# Reading an Interface: A Two-Helix Minibinder on an EF-Tu GTP Binding Domain Protein

The target is an elongation factor Tu GTP binding domain protein from Actinomycetes; the sequence shown may be only one of its domains.

Target sequence: MNLSAKTGWHTNRLADAMRKALSSWDQRVPTGKLNAFLGQLQSAHPHPLRGGKQARILFATQASTRPPRFVIFATGFLEHGYRRFIERSLREEFGFEGTPLQISVTVREKRRR

The site is mostly the exposed face of β-strands, where greasy residues (L58, F59, V71, F73) lie beside polar T61 and T106. Helix residues T31 and N35 border it on one side, and positively charged R108 on another.

The binder is a 74-residue minibinder. Its helix 1 brings D20, I23 and L27 to this surface; its helix 2 brings L48, F49, V52, D53, M55, M56 and F59.

Starting design: SKKRRKEIRKLIKAAAEPADETISYLLKVLEKSSGSNSEISSEVSDLLFFLVDFMMILFELLDLLDEEEEEDDD

Here is the predicted structure of the unmutated complex.
């Protein structure tokens, strides 16, 4: 048995596994799927009411990779607990387990209000 | 007609793709300008929400086509 060739074979397989793991955080979620998912999530678990008003998610997109960053466009600020809920839900739904996710929220400010 | 509706749906989805890509680039512009040029950041933010409204309308059109397809399924 050629130990040198066998050692190289194992090293190449490890390197391939590392490349696959690193490439998983290069994942980009299609915007249509992202918005369909967040629409369903929000319908089932609406943001809490604050002063009779309820923040709503308008649109979302994955702005970057390495790490994956999602930008949520909303009608109001999303509470910390709700942001963590969204992060967890995205990680579970789209297969980002063990991958750091960044969630940012851009709030729409209505003019003349 | 079902065939016409499928063609319209395909065109609406094709129109949405460039807008989504434009949003991605404008988010990068916003990120790079936010510390040094507040006028650019403000204008880009306004443009982003215009595109968000555009995308929401496109999704609404797709929903309307789905409703028509459900009603007309011969």
């Amino acid at each position: 048995m050629n130990l040198s060739a066998k050692t190289g074979w194992h090293t190449n397989r490890l390197a391939d596994a590392m490349r696959k793991a690193l490439s998983s955080w290069d994942q980009r979620v299609p915007t249509g799927k992202l918005n369909a998912f967040l629409g369903q999530l929000q319908s089932a678990h609406p943001h809490p009411l604050r002063g009779g008003k309820q923040a709503r998610i308008l649109f979302a997109t994955q702005a970057s990779t390495r790490p994956p960053r999602f930008v949520i466009f909303a009608t109001g600020f999303l509470e910390h607990g709700y942001r963590r809920f969204i992060e967890r839900s995205l990680r579970e739904e789209f297969g980002f387990e063990g991958t750091p996710l960044q969630i940012s929220v851009t709030v729409r400010e209505k003019r003349r209000r | 007609s079902k065939k016409r509706r499928k063609e319209i749906r395909k065109l609406i989805k094709a129109a949405a793709e460039p807008a989504d890509e434009t949003i991605s680039y404008l988010l990068k512009v916003l990120e790079k300008s936010s510390g040094s040029n507040s006028e650019i950041s403000s204008e880009v933010s306004d443009l982003l929400f215009f595109l968000v409204d555009f995308m929401m309308i496109l999704f609404e059109l797709l929903d309307l086509l789905d409703e028509e397809e459900e009603e007309d399924d011969d």

Both the complexes and the verdicts on binding are computed, not measured, so whether any design really binds is unknown. Each round compares a mutated binder with the current lead, the best-scoring design so far, which is at first the starting design.

## Round 1: V52W

Problem. V52, in the binder's helix 2, packs against the target's F59 and F73. V52W replaces this small side chain with a large aromatic one. Does the greasy surface welcome it?

Solution. The mutant scores far below the current lead, which stays in place. The prediction no longer settles on a trustworthy placement, so no new contacts can be read. Tryptophan is probably too bulky for the space valine fills.

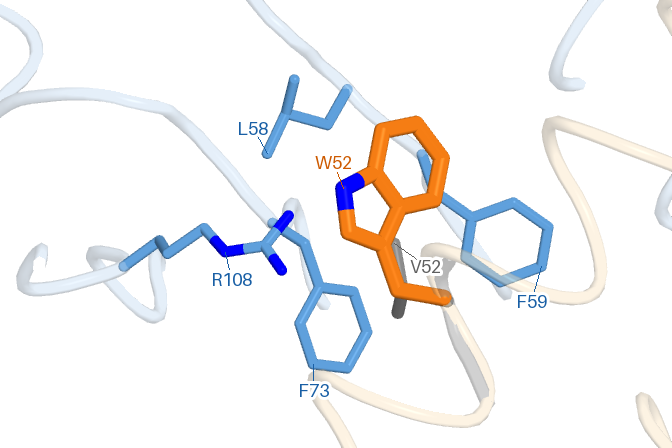
V52W laid onto the earlier design's pose, old side chain gray, new one orange, and target residues L58, F59, F73 and R108 blue. Each close-up shows one of several predicted models, with close polar atoms joined by dashes; a bond that most other predictions lack is treated as absent in the text.

## Round 2: D20M

Problem. D20, in helix 1, hydrogen-bonds to the target's T31 and T61 and also packs on T31. D20M swaps a charged side chain for a greasy one. What is gained or lost?

Solution. Neither: the mutant scores level with the current lead, which is kept. M20 packs on T31, F59 and T61, but the hydrogen bonds are gone. The added greasy contact may roughly offset the lost polar ones.

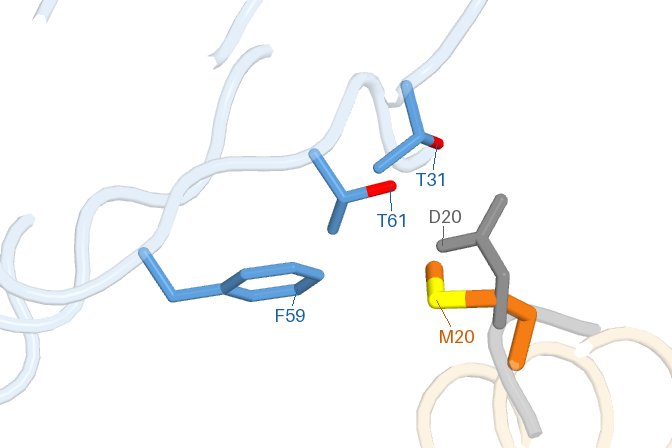
D20M beside target residues T31, F59 and T61.

## Round 3: D20L + I23V + F49A + V52T

Problem. Four contact positions change together. In helix 1, D20 hydrogen-bonds to the target's T31 and T61, and I23 packs on F59. In helix 2, F49 covers F73, T106, V107 and R108, while V52 touches F59 and F73. Can the interface absorb all four mutations?

Solution. Far below the current lead is where this one scores, and the lead is unchanged. The binder's placement becomes too uncertain to read contacts from. Three of the four mutations trim greasy side chains or make them more polar, which could weaken the core, but the round cannot say which one matters most.

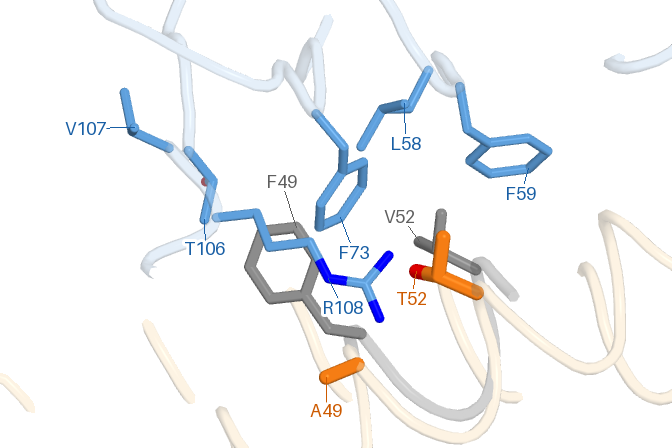
F49A and V52T laid onto the earlier design's pose, with target residues L58, F59, F73, T106, V107 and R108.

## Round 4: F49I

Problem. F49 alone now changes. Its ring lies against the target's F73, T106, V107 and R108. Isoleucine is also greasy, but branched and not aromatic. Is greasiness enough?

Solution. Apparently not, since F49I scores far below the current lead and is dropped. No dependable pose emerges. The likely loss is the broad, flat ring, which isoleucine cannot replace.

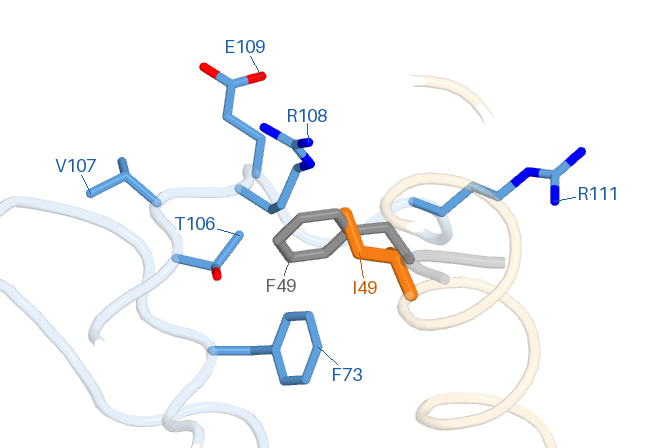
F49I beside target residues F73, T106, V107, R108, E109 and R111.

## Round 5: D20N

Problem. Back at position 20, D20 still hydrogen-bonds to the target's T31 and T61. D20N keeps nearly the same size and shape but removes the negative charge. Does the charge matter?

Solution. The mutant scores above the current lead and replaces it. N20 makes the same listed contacts as D20: hydrogen bonds to T31 and T61, and packing on T31. The contacts therefore don't explain the gain; shedding a charge where the partners are neutral may help.

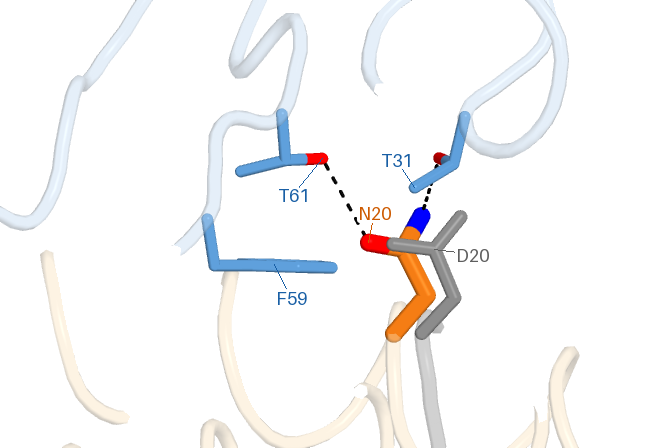
D20N beside target residues T31, F59 and T61.

## Round 6: E43D + D46S + L48I + F49L

Problem. Four helix 2 positions change on the N20 lead. E43 forms a salt bridge with the target's R113, D46 comes only marginally near R112 and R113, L48 packs on F73, and F49 covers L58, F73, T106, V107 and R108. The replacements are mostly conservative. Are they mild enough?

Solution. This combination scores far below the current lead, so N20 goes forward without it. The model gives no reliable placement. Losing the ring at 49 is a plausible contributor, as in F49I, but the other three mutations cannot be cleared.

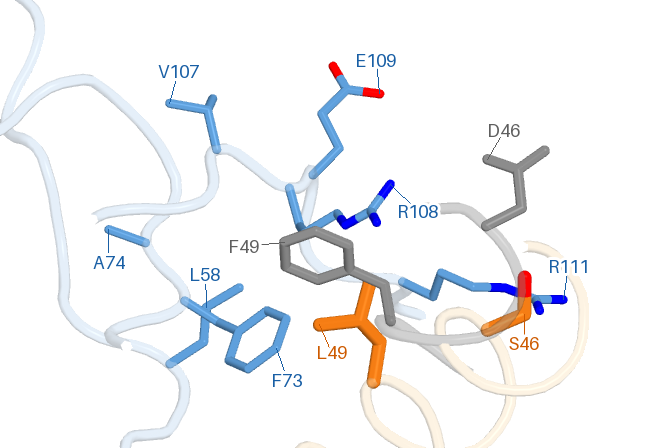
F49L and D46S, with target residues L58, F73, A74, V107, R108, E109 and R111.

## Round 7: V52Y

Problem. V52 still packs on the target's F59 and F73. V52Y offers another aromatic ring, smaller than tryptophan's and carrying a hydroxyl. Does it fit better?

Solution. It too scores far below the current lead, which stands. Again the predicted pose cannot be trusted. As with tryptophan, excess size is the simplest explanation.

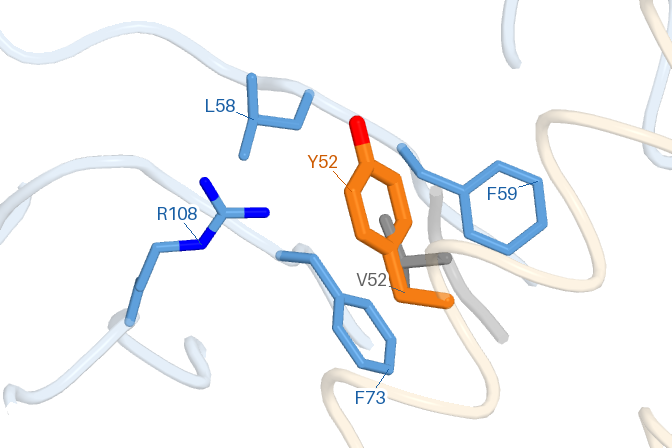
V52Y beside target residues L58, F59, F73 and R108.

## Round 8: M56R

Problem. M56, in helix 2, packs on the target's L58. M56R puts a long, positively charged side chain there. Is a charge tolerable next to leucine?

Solution. It is, and more: the mutant scores above the current lead and takes over. R56 still packs on L58 and adds a hydrogen bond from its side chain to L58's backbone, despite a like charge nearby. Arginine's long greasy stem and polar tip probably let it do both jobs.

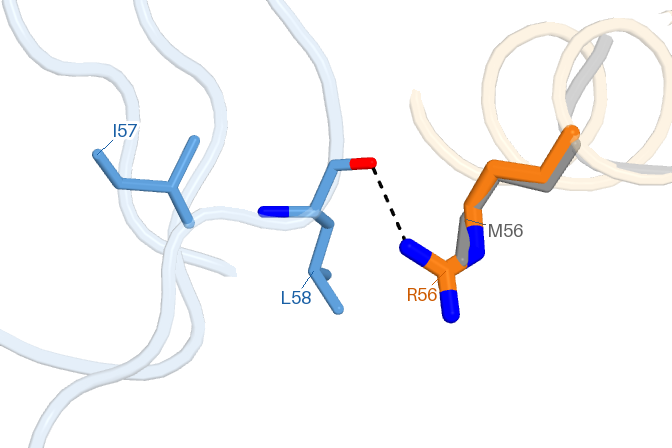
M56R beside target residues I57 and L58.

## Round 9: L27F + E43R + D53S + R56D

Problem. Now L27 packs on the target's V71 and F73, E43 pairs with R113, D53 pairs with R108, and R56 bonds to L58's backbone. The mutations enlarge the first, reverse the charge of the second, neutralize the third and reverse the fourth. What follows?

Solution. The outcome is a score far below the current lead, which keeps R56. No contacts can be assigned with confidence. Removing or reversing the acids that face target arginines should cost attraction, though the effects of the four mutations cannot be separated.

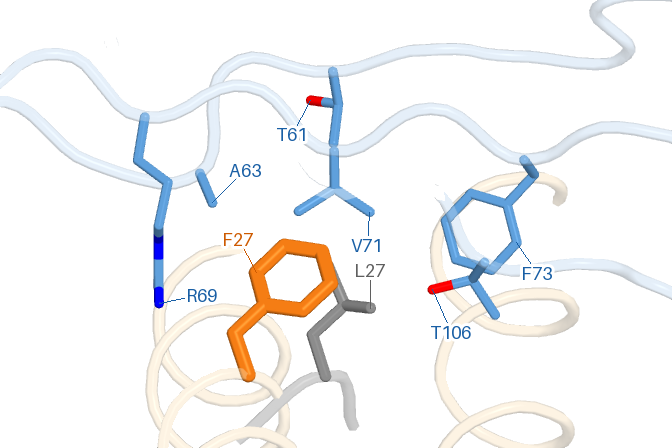
L27F beside target residues T61, A63, R69, V71, F73 and T106.

## Round 10: S1G

Problem. S1 sits in the loop at the start of the binder and has no steady contact with the target. S1G removes its small polar side chain. Should the score notice?

Solution. It hardly does: the mutant scores level with the current lead, which is retained. G1 makes no steady contact either, so an unchanged interface is the natural reading.

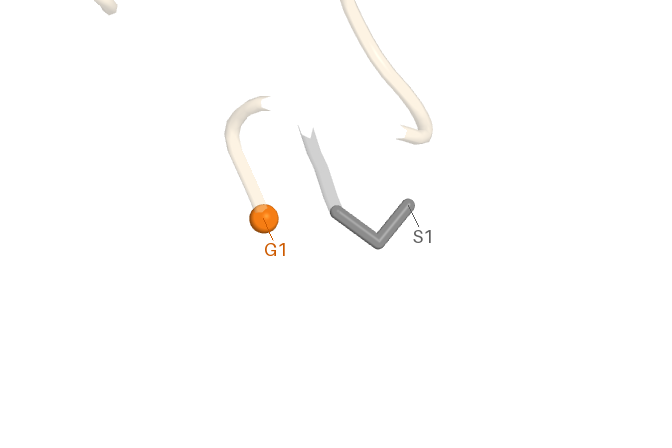
S1G, with no target residue close enough to be drawn.

## Round 11: F49Y

Problem. F49 packs on the target's L58, F73, T106, V107 and R108. F49Y keeps the aromatic ring and adds a hydroxyl at its tip. Is a ring of any kind sufficient?

Solution. No; F49Y scores far below the current lead and is not adopted. The pose is again unreliable. The extra polar group may be poorly accommodated in a contact that suits plain phenylalanine.

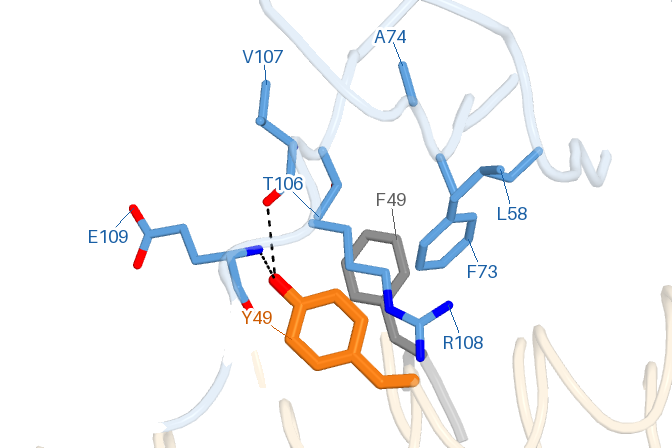
F49Y beside target residues L58, F73, A74, T106, V107, R108 and E109.

## Round 12: L48W

Problem. L48, in helix 2, packs on the target's F73. L48W could place one aromatic ring against another. Does that strengthen the contact?

Solution. The current lead survives, with L48W scoring far below it. Nothing certain can be said of W48's contacts. Its much greater bulk is the likeliest obstacle.

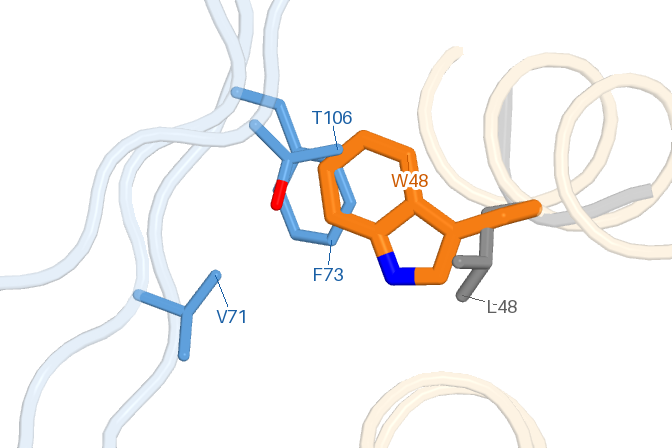
L48W laid onto the earlier design's pose, with target residues V71, F73 and T106.

## Round 13: S24I

Problem. S24, in helix 1, only grazes the target's A63. S24I puts a larger, greasy side chain at this margin. Is there something for it to hold?

Solution. S24I scores above the current lead and becomes the new one. I24 now packs properly on A63, so a greasy side chain probably covers this small, nonpolar residue better than serine does.

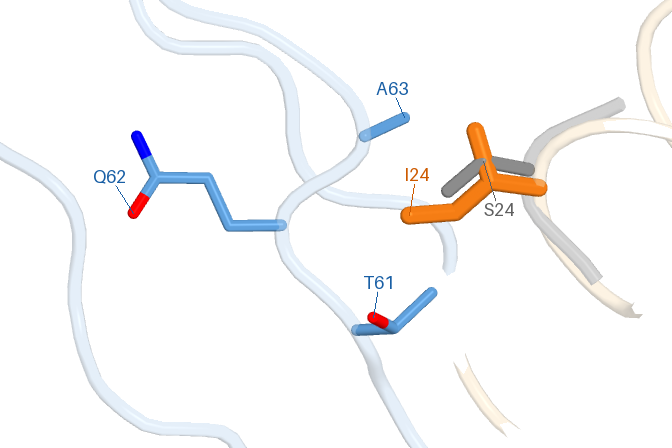
S24I beside target residues T61, Q62 and A63.

## Round 14: I24F

Problem. I24 packs on the target's A63. I24F goes further, to a large aromatic ring. Does more surface bring a better score?

Solution. The mutant reaches more of the target yet scores below the current lead, so I24 remains. F24 packs on T61, Q62 and A63, but N20 no longer packs on T31. The larger ring may gain its contacts at a neighbor's expense.

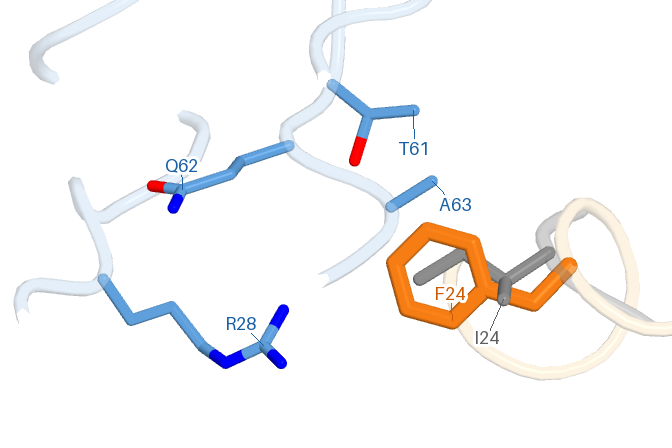
I24F beside target residues R28, T61, Q62 and A63.

## Round 15: Y25A + L27I + L30K + S45H

Problem. Of these four positions, only L27 has steady contacts, with the target's V71 and F73. Y25 and L30 in helix 1 and S45 in helix 2 have none. What can the set add?

Solution. Together the mutations score above the current lead and are all carried forward. I27 keeps the contacts with V71 and F73, while A25 and K30 still touch nothing steadily. H45 packs on E109 and hydrogen-bonds to its backbone. That new polar contact may help, but the gain belongs to the set.

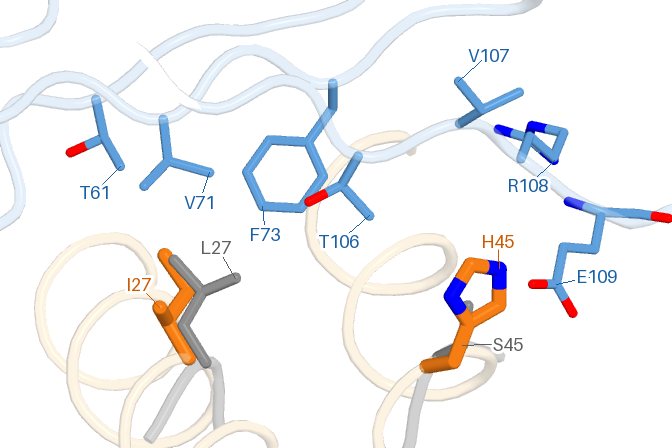
L27I and S45H, with target residues T61, V71, F73, T106, V107, R108 and E109.

## Round 16: I24V + D46E + L48D + R56N

Problem. I24 packs on the target's A63, L48 on F73, and R56 on L58, whose backbone it also hydrogen-bonds. D46 has no steady contact. The mutations shorten I24 and R56, lengthen D46 and put a charge at L48. Does the interface hold?

Solution. It does not hold in the model: the set scores far below the current lead, which is unchanged. The new contacts cannot be read. A charge facing F73 is a reasonable suspect, but this round does not isolate it.

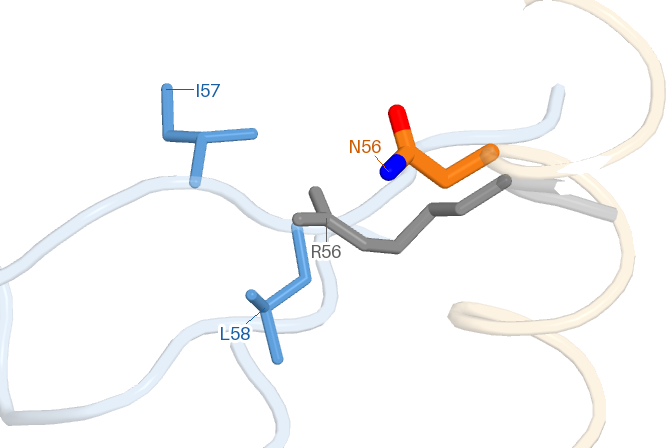
R56N laid onto the earlier design's pose, with target residues I57 and L58.

## The best design

The overall best is the lead from round 15, carrying D20N, S24I, Y25A, L27I, L30K, S45H and M56R. It scores far above the starting design, with a confidently predicted interface.

Final design: SKKRRKEIRKLIKAAAEPANETIIALIKVKEKSSGSNSEISSEVHDLLFFLVDFMRILFELLDLLDEEEEEDDD

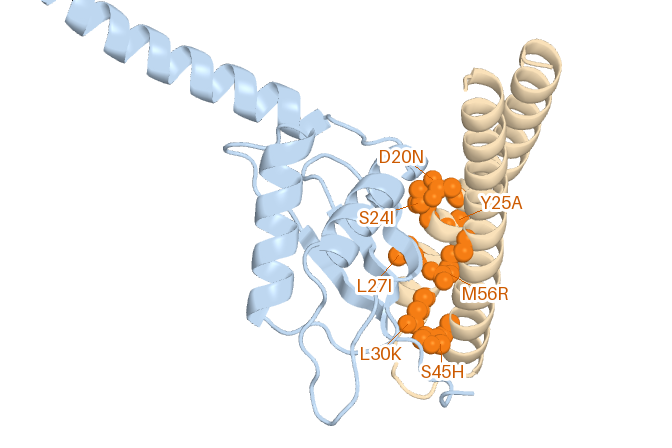
The whole final complex, target pale blue and binder pale orange, with side chains that differ from the start as orange spheres.

## What this target wants from a binder

The predictions favor a greasy center fitted closely to the target's F59, V71 and F73. Position 49 wants phenylalanine: isoleucine and tyrosine each fail alone, and alanine and leucine fail within sets. Position 52 wants a side chain as small as valine, and 48 favors leucine; large aromatics score far lower at both. Position 27 accepts leucine or isoleucine, while phenylalanine there was tried only in a failing set.

Around that center, the predictions favor polar side chains matched to their neighbors: asparagine at 20 for T31 and T61, arginine at 56 for L58 and its backbone, and perhaps histidine at 45 for E109. Keeping the acid at 53, opposite R108, looks prudent, though its loss was tested only in a set. At 24, isoleucine suits A63 better than serine or phenylalanine.

What to avoid is extra bulk in the center, and the assumption that more contacts mean a better score.